Side-chain swaps in a nanobody designed against a Halpernia DUF4369 domain-containing protein

The starting design was a 126-residue nanobody that laid its framework against a target strand and its CDR3 loop across a neighbouring patch. Structures and outcomes here were all computed, and no affinity was measured. Numbering is sequential along each chain rather than by an antibody scheme.

Target sequence: MKFLFISLFLVLCSCKTNGDEQARAYIEGKITTSLSTNLVELQLKSENVLISKTTLDPSKNFVLSGPLLGKTFFLVSNQKIKKFTASAILKISKDSLILEFPAGKTYINDLELTLNK

Starting nanobody: QVQLVESGGGLVQAGGSLRLSCAASGNIANALIMGWYRQTPGSQRELVATIFVSGNIFAGNTNYVDSVKGRFTISGDNAKNTVYLQMSSLKPEDTAVYYCNLVQLNLSRTSVYDYWGQGTQVTVSS

Predicted structure:
């Protein structure tokens, strides 16, 4: 009986927990802007905690990824978001600086943002 | 499978320095991001620094939380599959367990796996 629980311990600690658990936000996207990329900062926040910050490719591609602390998370931009497109339905704040991602939409690879002119 | 082992934590006086190391082992193909997070009791795990993989090396873009910018430096050693966090001008507020994280894309680029180390304690005395 007890050695069977040890065998089940390996199943409980499987890589599926790391790969299957909705414990991480991952956003890939592209920015259209006339601004220099060094003026653009994007952040991910979960439960009001900074979990990721922009890394920009010279082609204006970006990736944001961080551990989720709640069911939803937010992309926060330091530049106004004039337009956005994604395969998921996102909400934008009144000041156009924040996108809210709904629960269960934690992997997005097609986010496009048009920032300030 | 990927395993991460942190080392280099300890007790240090304010103003001092430490270097944390995170050695990655196993299949790190398609690794995209490595980073350091920290956690205090009663709080959530928060971002400290990230480094992107550029090609097969940990030498891509770096990002820092504002509170450590200018004091901490993340870097990689590709020969050892190791990422470092050089911490300088340490403050009591930097006291935390520091965790290494690696993000790996699956082969089809449709999801990610993430891996965490066991953590290493950093304690900064006033």
């Amino acid at each position: 009986m007890k050695f069977l629980f040890i065998s089940l311990f390996l199943v409980l600690c499987s890589c599926k927990t790391n790969g299957d658990e909705q414990a991480r936000a991952y956003i890939e996207g592209k920015i259209t802007t006339s601004l220099s990329t060094n003026l653009v900062e994007l952040q991910l926040k979960s439960e009001n905690v900074l979990i990721s910050k922009t890394t920009l490719d010279p082609s204006k591609n970006f990736v944001l990824s961080g551990p989720l602390l709640g069911k939803t998370f937010f992309l926060v931009s330091n530049q106004k978001i004039k337009k956005f497109t994604a395969s998921a339905i996102l909400k934008i704040s009144k000041d156009s600086l924040i996108l809210e991602f709904p629960a269960g939409k934690t992997y997005i690879n097609d986010l496009e943002l048009t920032l300030n002119k | 499978q990927v395993q991460l082992v942190e080392s280099g934590g300890g007790l240090v006086q304010a103003g001092g320095s430490l270097r944390l190391s995170c050695a990655a082992s196993g299949n790190i193909a398609n690794a995209l991001i490595m980073g350091w997070y920290r956690q205090t009791p009663g709080s959530q795990r928060e971002l400290v620094a990230t480094i992107f993989v550029s090609g097969n090396i940990f030498a891509g873009n770096t990002n820092y939380v504002d509170s450590v910018k200018g004091r901490f430096t993340i870097s990689g050693d590709n020969a050892k599959n190791t990422v470092y966090l050089q911490m300088s001008s340490l403050k009591p507020e930097d006291t935390a367990v520091y965790y290494c994280n690696l993000v790996q894309l699956n082969l089809s680029r449709t999801s990610v796996y993430d891996y965490w180390g066991q953590g290493t304690q950093v304690t900064v005395s006033s």

In the binder's framework, Tyr37, Leu47 and Tyr64 hydrogen-bonded to the target's Leu50–Lys53 strand, and Asp66 paired with its Lys53. In CDR3, Asn101, Val103 and Asp114 surrounded target Arg24, while Leu105 and Val112 met target Tyr26. Each design was compared with the parent sequence, the best obtained up to that point, and all swaps were in the binder.

The first design had alanine in place of Val103 and asparagine in place of Thr110, both in CDR3, and was predicted to outperform the parent sequence. Ala103 still lay against target Arg24, and Asn110 met target Tyr107 more fully than threonine had. The pose shifted: binder Val112 gained a backbone hydrogen bond with Arg24 and binder Tyr113 reached target Glu21, while binder Leu105 and Arg109 lost their original contacts. Both swaps were kept, their separate effects unresolved.

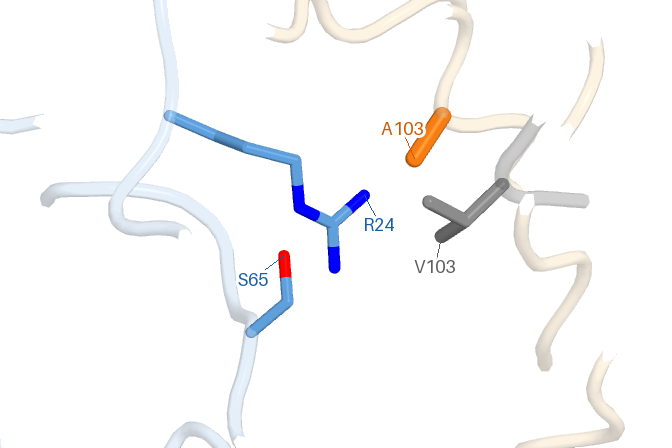
Alanine in place of Val103 near target Arg24 and Ser65, with the old side chain gray, the new one orange and target residues blue. These views use one predicted model apiece and draw its polar contacts as dashes; a bond that most other predictions lack is treated as absent in the text.

With glutamate in place of Leu102 and histidine in place of Tyr113, modelled binding dropped sharply. Leu102 had only grazed target Arg24, and glutamate found no lasting partner. Tyr113 had covered the target's Glu21–Ala23 loop, which the smaller, more polar histidine merely brushed. Either swap could have been responsible.

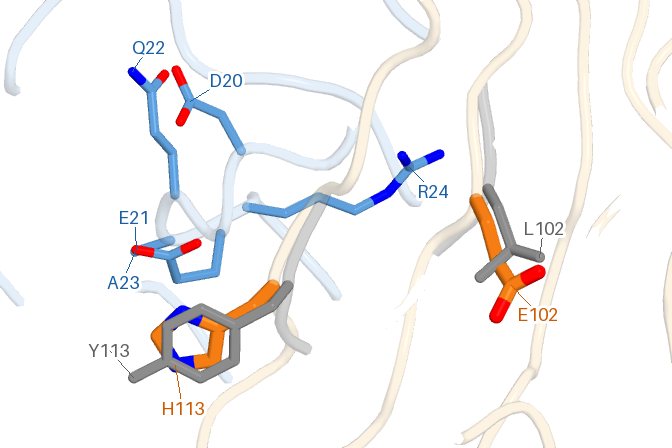
The His113 and Glu102 swaps beside target Asp20 to Arg24.

Given arginine in place of both Tyr113 and Asp114, the binder was expected to bind far worse, and no reliable complex emerged. Asp114 had formed a salt bridge with target Arg24, bonded to the backbone of Gln22 and touched Pro67. A positive charge there would plausibly repel Arg24, although the swaps were not separated.

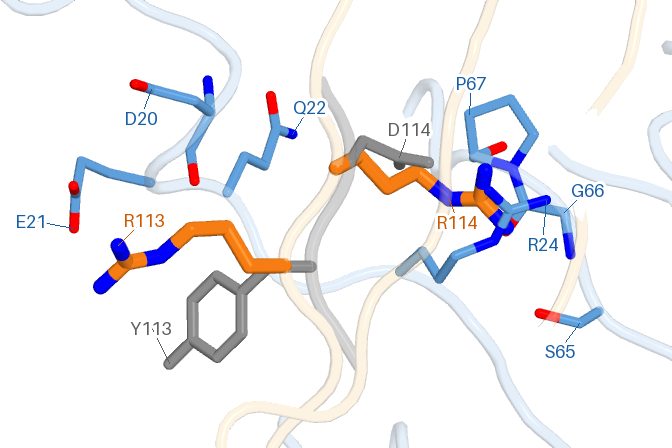
The Arg113 and Arg114 swaps laid onto the parent's pose, near target Glu21, Gln22, Arg24 and Pro67.

The form with phenylalanine in place of Leu105 performed better than the parent sequence in the prediction. Leucine had been left without a steady partner, whereas the larger ring reached target Tyr107. This aromatic contact apparently outweighed the loss of framework contacts from Tyr37 and Leu47 to the target's Leu50–Ile51 stretch. The swap was carried forward.

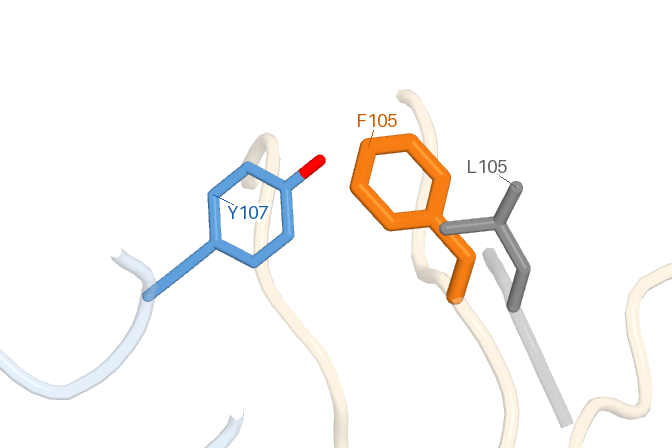
Phenylalanine in place of Leu105 beside target Tyr107.

Glycine in place of Tyr113 came next, and computed binding fell steeply. The ring's cover of target Glu21, Gln22 and Ala23 gave way to a faint contact with Arg24, and binder Asp114 left target Pro67. Framework contacts with target Ile51 and Thr54 did not compensate. Glycine probably cost both contact surface and loop rigidity.

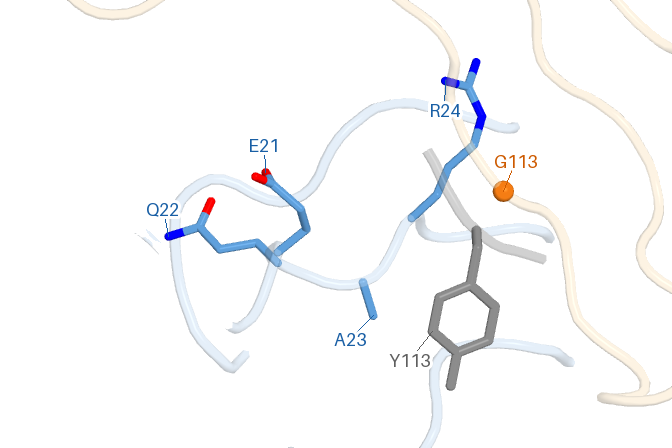
Glycine in place of Tyr113 beside target Glu21 to Arg24.

With tyrosine in place of Arg109 and lysine in place of Asp114, the binder was predicted to bind much worse and could not be placed with confidence. Arg109 had by then paired with target Glu21, and Asp114 with target Arg24. The swaps removed the charges those salt bridges needed, and lysine presumably faced a like charge.

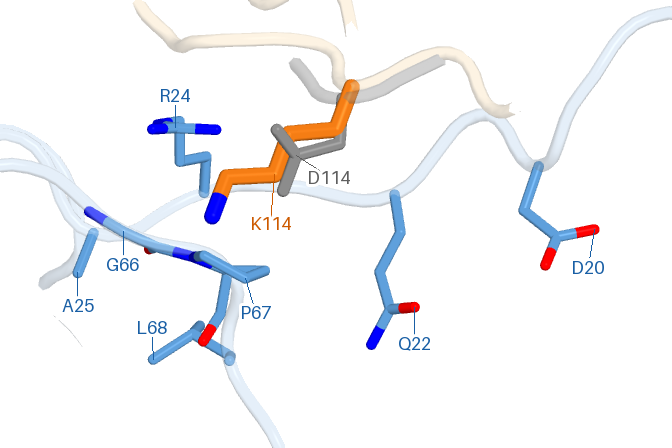
The Lys114 swap laid onto the parent's pose, near target Gln22, Arg24 and Pro67.

The design carrying proline in place of Asp114 was computed to perform far below the parent sequence, again without a dependable pose. Proline has neither a charge for target Arg24 nor a backbone NH to donate, and it restricts the loop. Any of these could have undone the aspartate's hold on Arg24 and target Gln22.

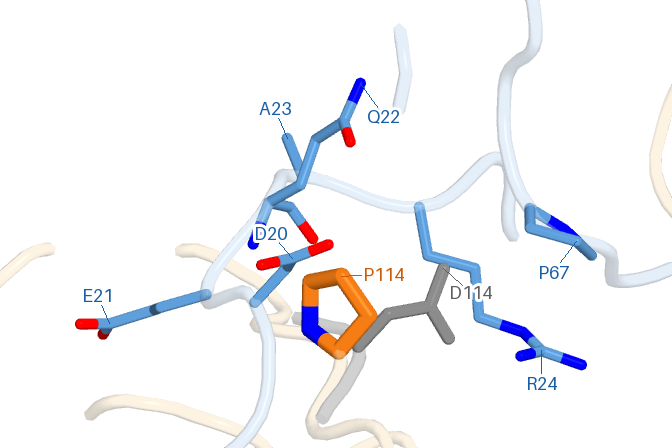
The Pro114 swap laid onto the parent's pose, near target Asp20 to Arg24 and Pro67.

When glutamine was tried in place of Ala103, predicted binding fell heavily and the pose became uncertain. Alanine had sat directly against target Arg24, as valine had before it, so the longer polar side chain probably lacked room.

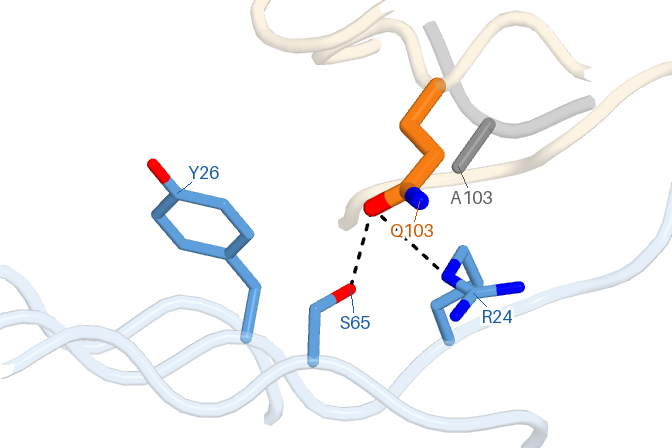
Glutamine in place of Ala103 near target Arg24, Tyr26 and Ser65.

With asparagine in place of Phe58 in CDR2 and phenylalanine in place of Tyr113, the binder was expected to bind better. Neither residue at position 58 held a steady target contact. Phe113 covered target Glu21 to Ala23 as tyrosine had, suggesting the hydroxyl was dispensable, while binder Tyr115 left Glu21. The contacts did not explain the gain. Both swaps entered the parent sequence.

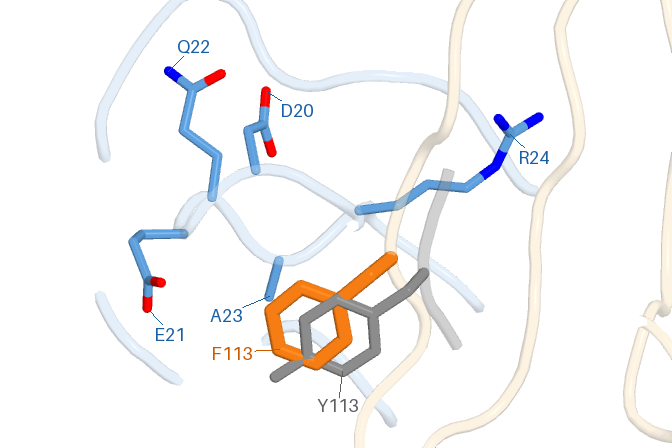
Phenylalanine in place of Tyr113 beside target Asp20 to Arg24.

The form with glycine in place of Ala103 and arginine in place of Phe113 was predicted to perform on a par with the parent sequence, which was retained. Both new residues only skimmed target Arg24, and the ring's contacts with Glu21 to Ala23 disappeared. Binder Leu47 regained its backbone bond to target Leu50 and binder Phe105 reached target Tyr26, perhaps offsetting the loss. A ring at 113 thus seemed dispensable in this combination.

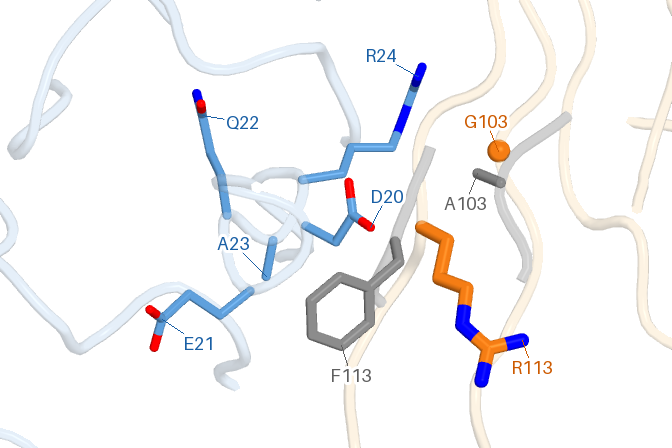
The Arg113 and Gly103 swaps beside target Asp20 to Arg24.

Serine in place of Asp114, together with histidine in place of Tyr115, lowered modelled binding. Serine hydrogen-bonded to target Arg24 and the Gln22 backbone, but lost the salt bridge and the Pro67 contact. His115 met target Glu21, where tyrosine had met Gly19. A neutral hydrogen bond may have only partly replaced the charge pair, though histidine could share the cost.

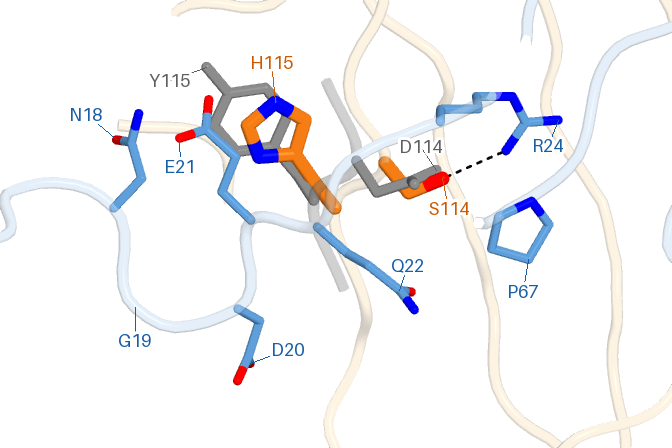
The Ser114 and His115 swaps near target Gly19, Glu21, Gln22, Arg24 and Pro67.

With threonine in place of Ile33 in CDR1, the binder was predicted to bind far worse. Isoleucine had lightly touched target Arg24, Tyr26 and Ser65; threonine brushed only Arg24, which gained a hydrogen bond from binder Tyr37. Such small changes hardly explained the drop, and isoleucine may have been supporting the binder's own loops.

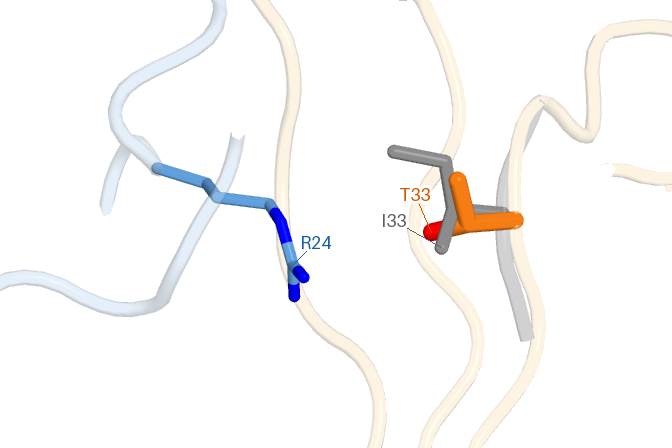
Threonine in place of Ile33 near target Arg24, with the old binder laid onto the new pose.

The design with threonine in place of Asn110 and tyrosine in place of Phe113 roughly matched the parent sequence in the prediction and was not adopted. Thr110 loosened from target Tyr107, and Tyr113 kept target Gln22 and Ala23 but not Glu21. Binder Phe105 gained target Tyr26, and binder Lys69 moved from the like charge of target Lys53, possibly balancing those losses.

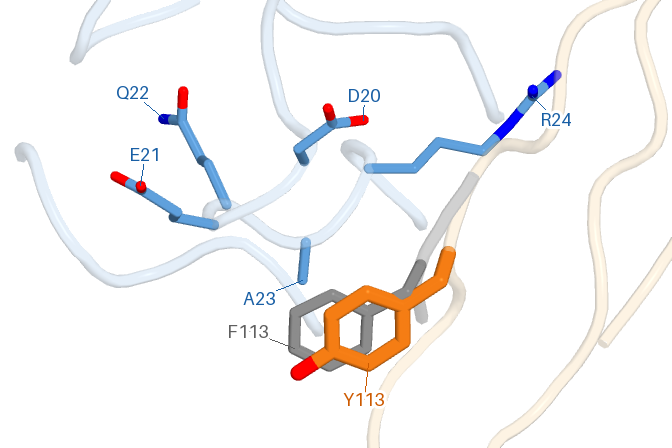
Tyrosine in place of Phe113 beside target Asp20 to Arg24.

Glycine was tried in place of Ser108, and computed binding held about steady. Neither residue had a lasting target contact, consistent with a CDR3 position outside the interface. Binder Lys69 again moved away from target Lys53, without evident benefit. The parent sequence stayed.

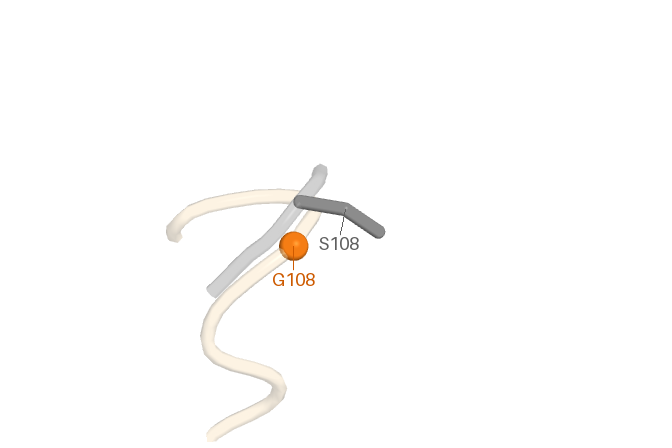
Glycine in place of Ser108, with no target residue close enough to be drawn.

With valine in place of Ile33 and threonine in place of Tyr115, the binder was expected to bind much worse. Valine kept isoleucine's light contacts, but Thr115 lost target Gly19, and binder Phe113 slipped from target Gln22 and Ala23. Tyr115 may have braced this part of CDR3, although a cost from valine could not be excluded.

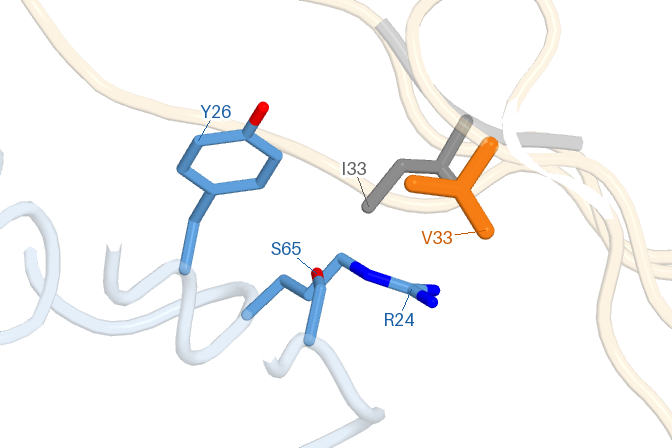
Valine in place of Ile33 near target Arg24, Tyr26 and Ser65.

The form with glutamine in place of Ile33 was predicted to perform worse than the parent sequence. Glutamine and binder Tyr37 both gained hydrogen bonds to target Arg24, while the light contacts with Tyr26 and Ser65 vanished. As with threonine, added polar bonding apparently failed to replace isoleucine's nonpolar bulk.

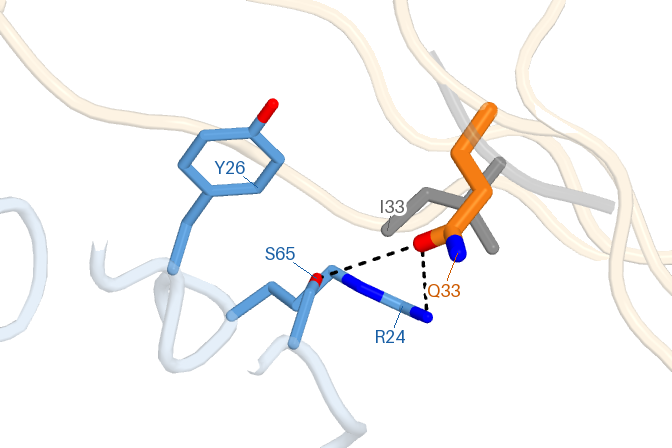
Glutamine in place of Ile33 near target Arg24, Tyr26 and Ser65.

The best design overall carried Asn58, Ala103, Phe105, Asn110 and Phe113. It was predicted to bind far better than the starting design, with a confidently modelled interface.

Final nanobody: QVQLVESGGGLVQAGGSLRLSCAASGNIANALIMGWYRQTPGSQRELVATIFVSGNINAGNTNYVDSVKGRFTISGDNAKNTVYLQMSSLKPEDTAVYYCNLAQFNLSRNSVFDYWGQGTQVTVSS

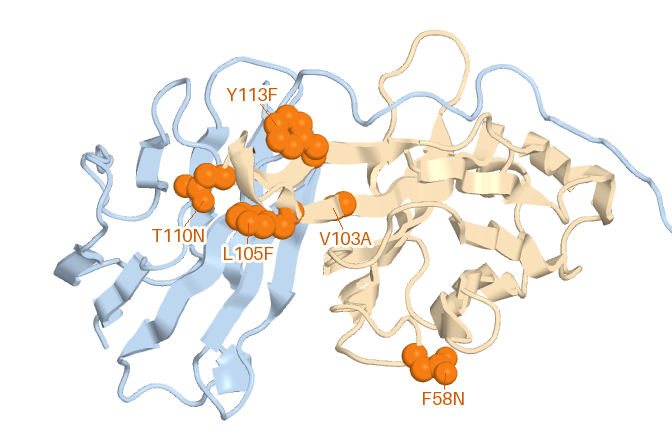
The final complex, with the target pale blue, the binder pale orange and side chains that differ from the start as orange spheres.

The predictions favored a binder organised around target Arg24, with aspartate at binder position 114 for the salt bridge, Asn101 for a hydrogen bond, a compact residue at 103 and Val112 bonding through its backbone. They favored phenylalanine at 105 against target Tyr107, an aromatic ring at 113 over the target's Glu21–Ala23 loop, and retention of Ile33 and probably Tyr115. Position 108 tolerated glycine, and 113 tolerated arginine alongside Gly103. Binder Asp66 paired with target Lys53, and binder Tyr37 and Trp116 met target Pro67, though these were never varied. The swaps to avoid, by prediction, were proline and probably any positive charge at 114, glutamine at 103, glycine at 113 and polar residues at 33.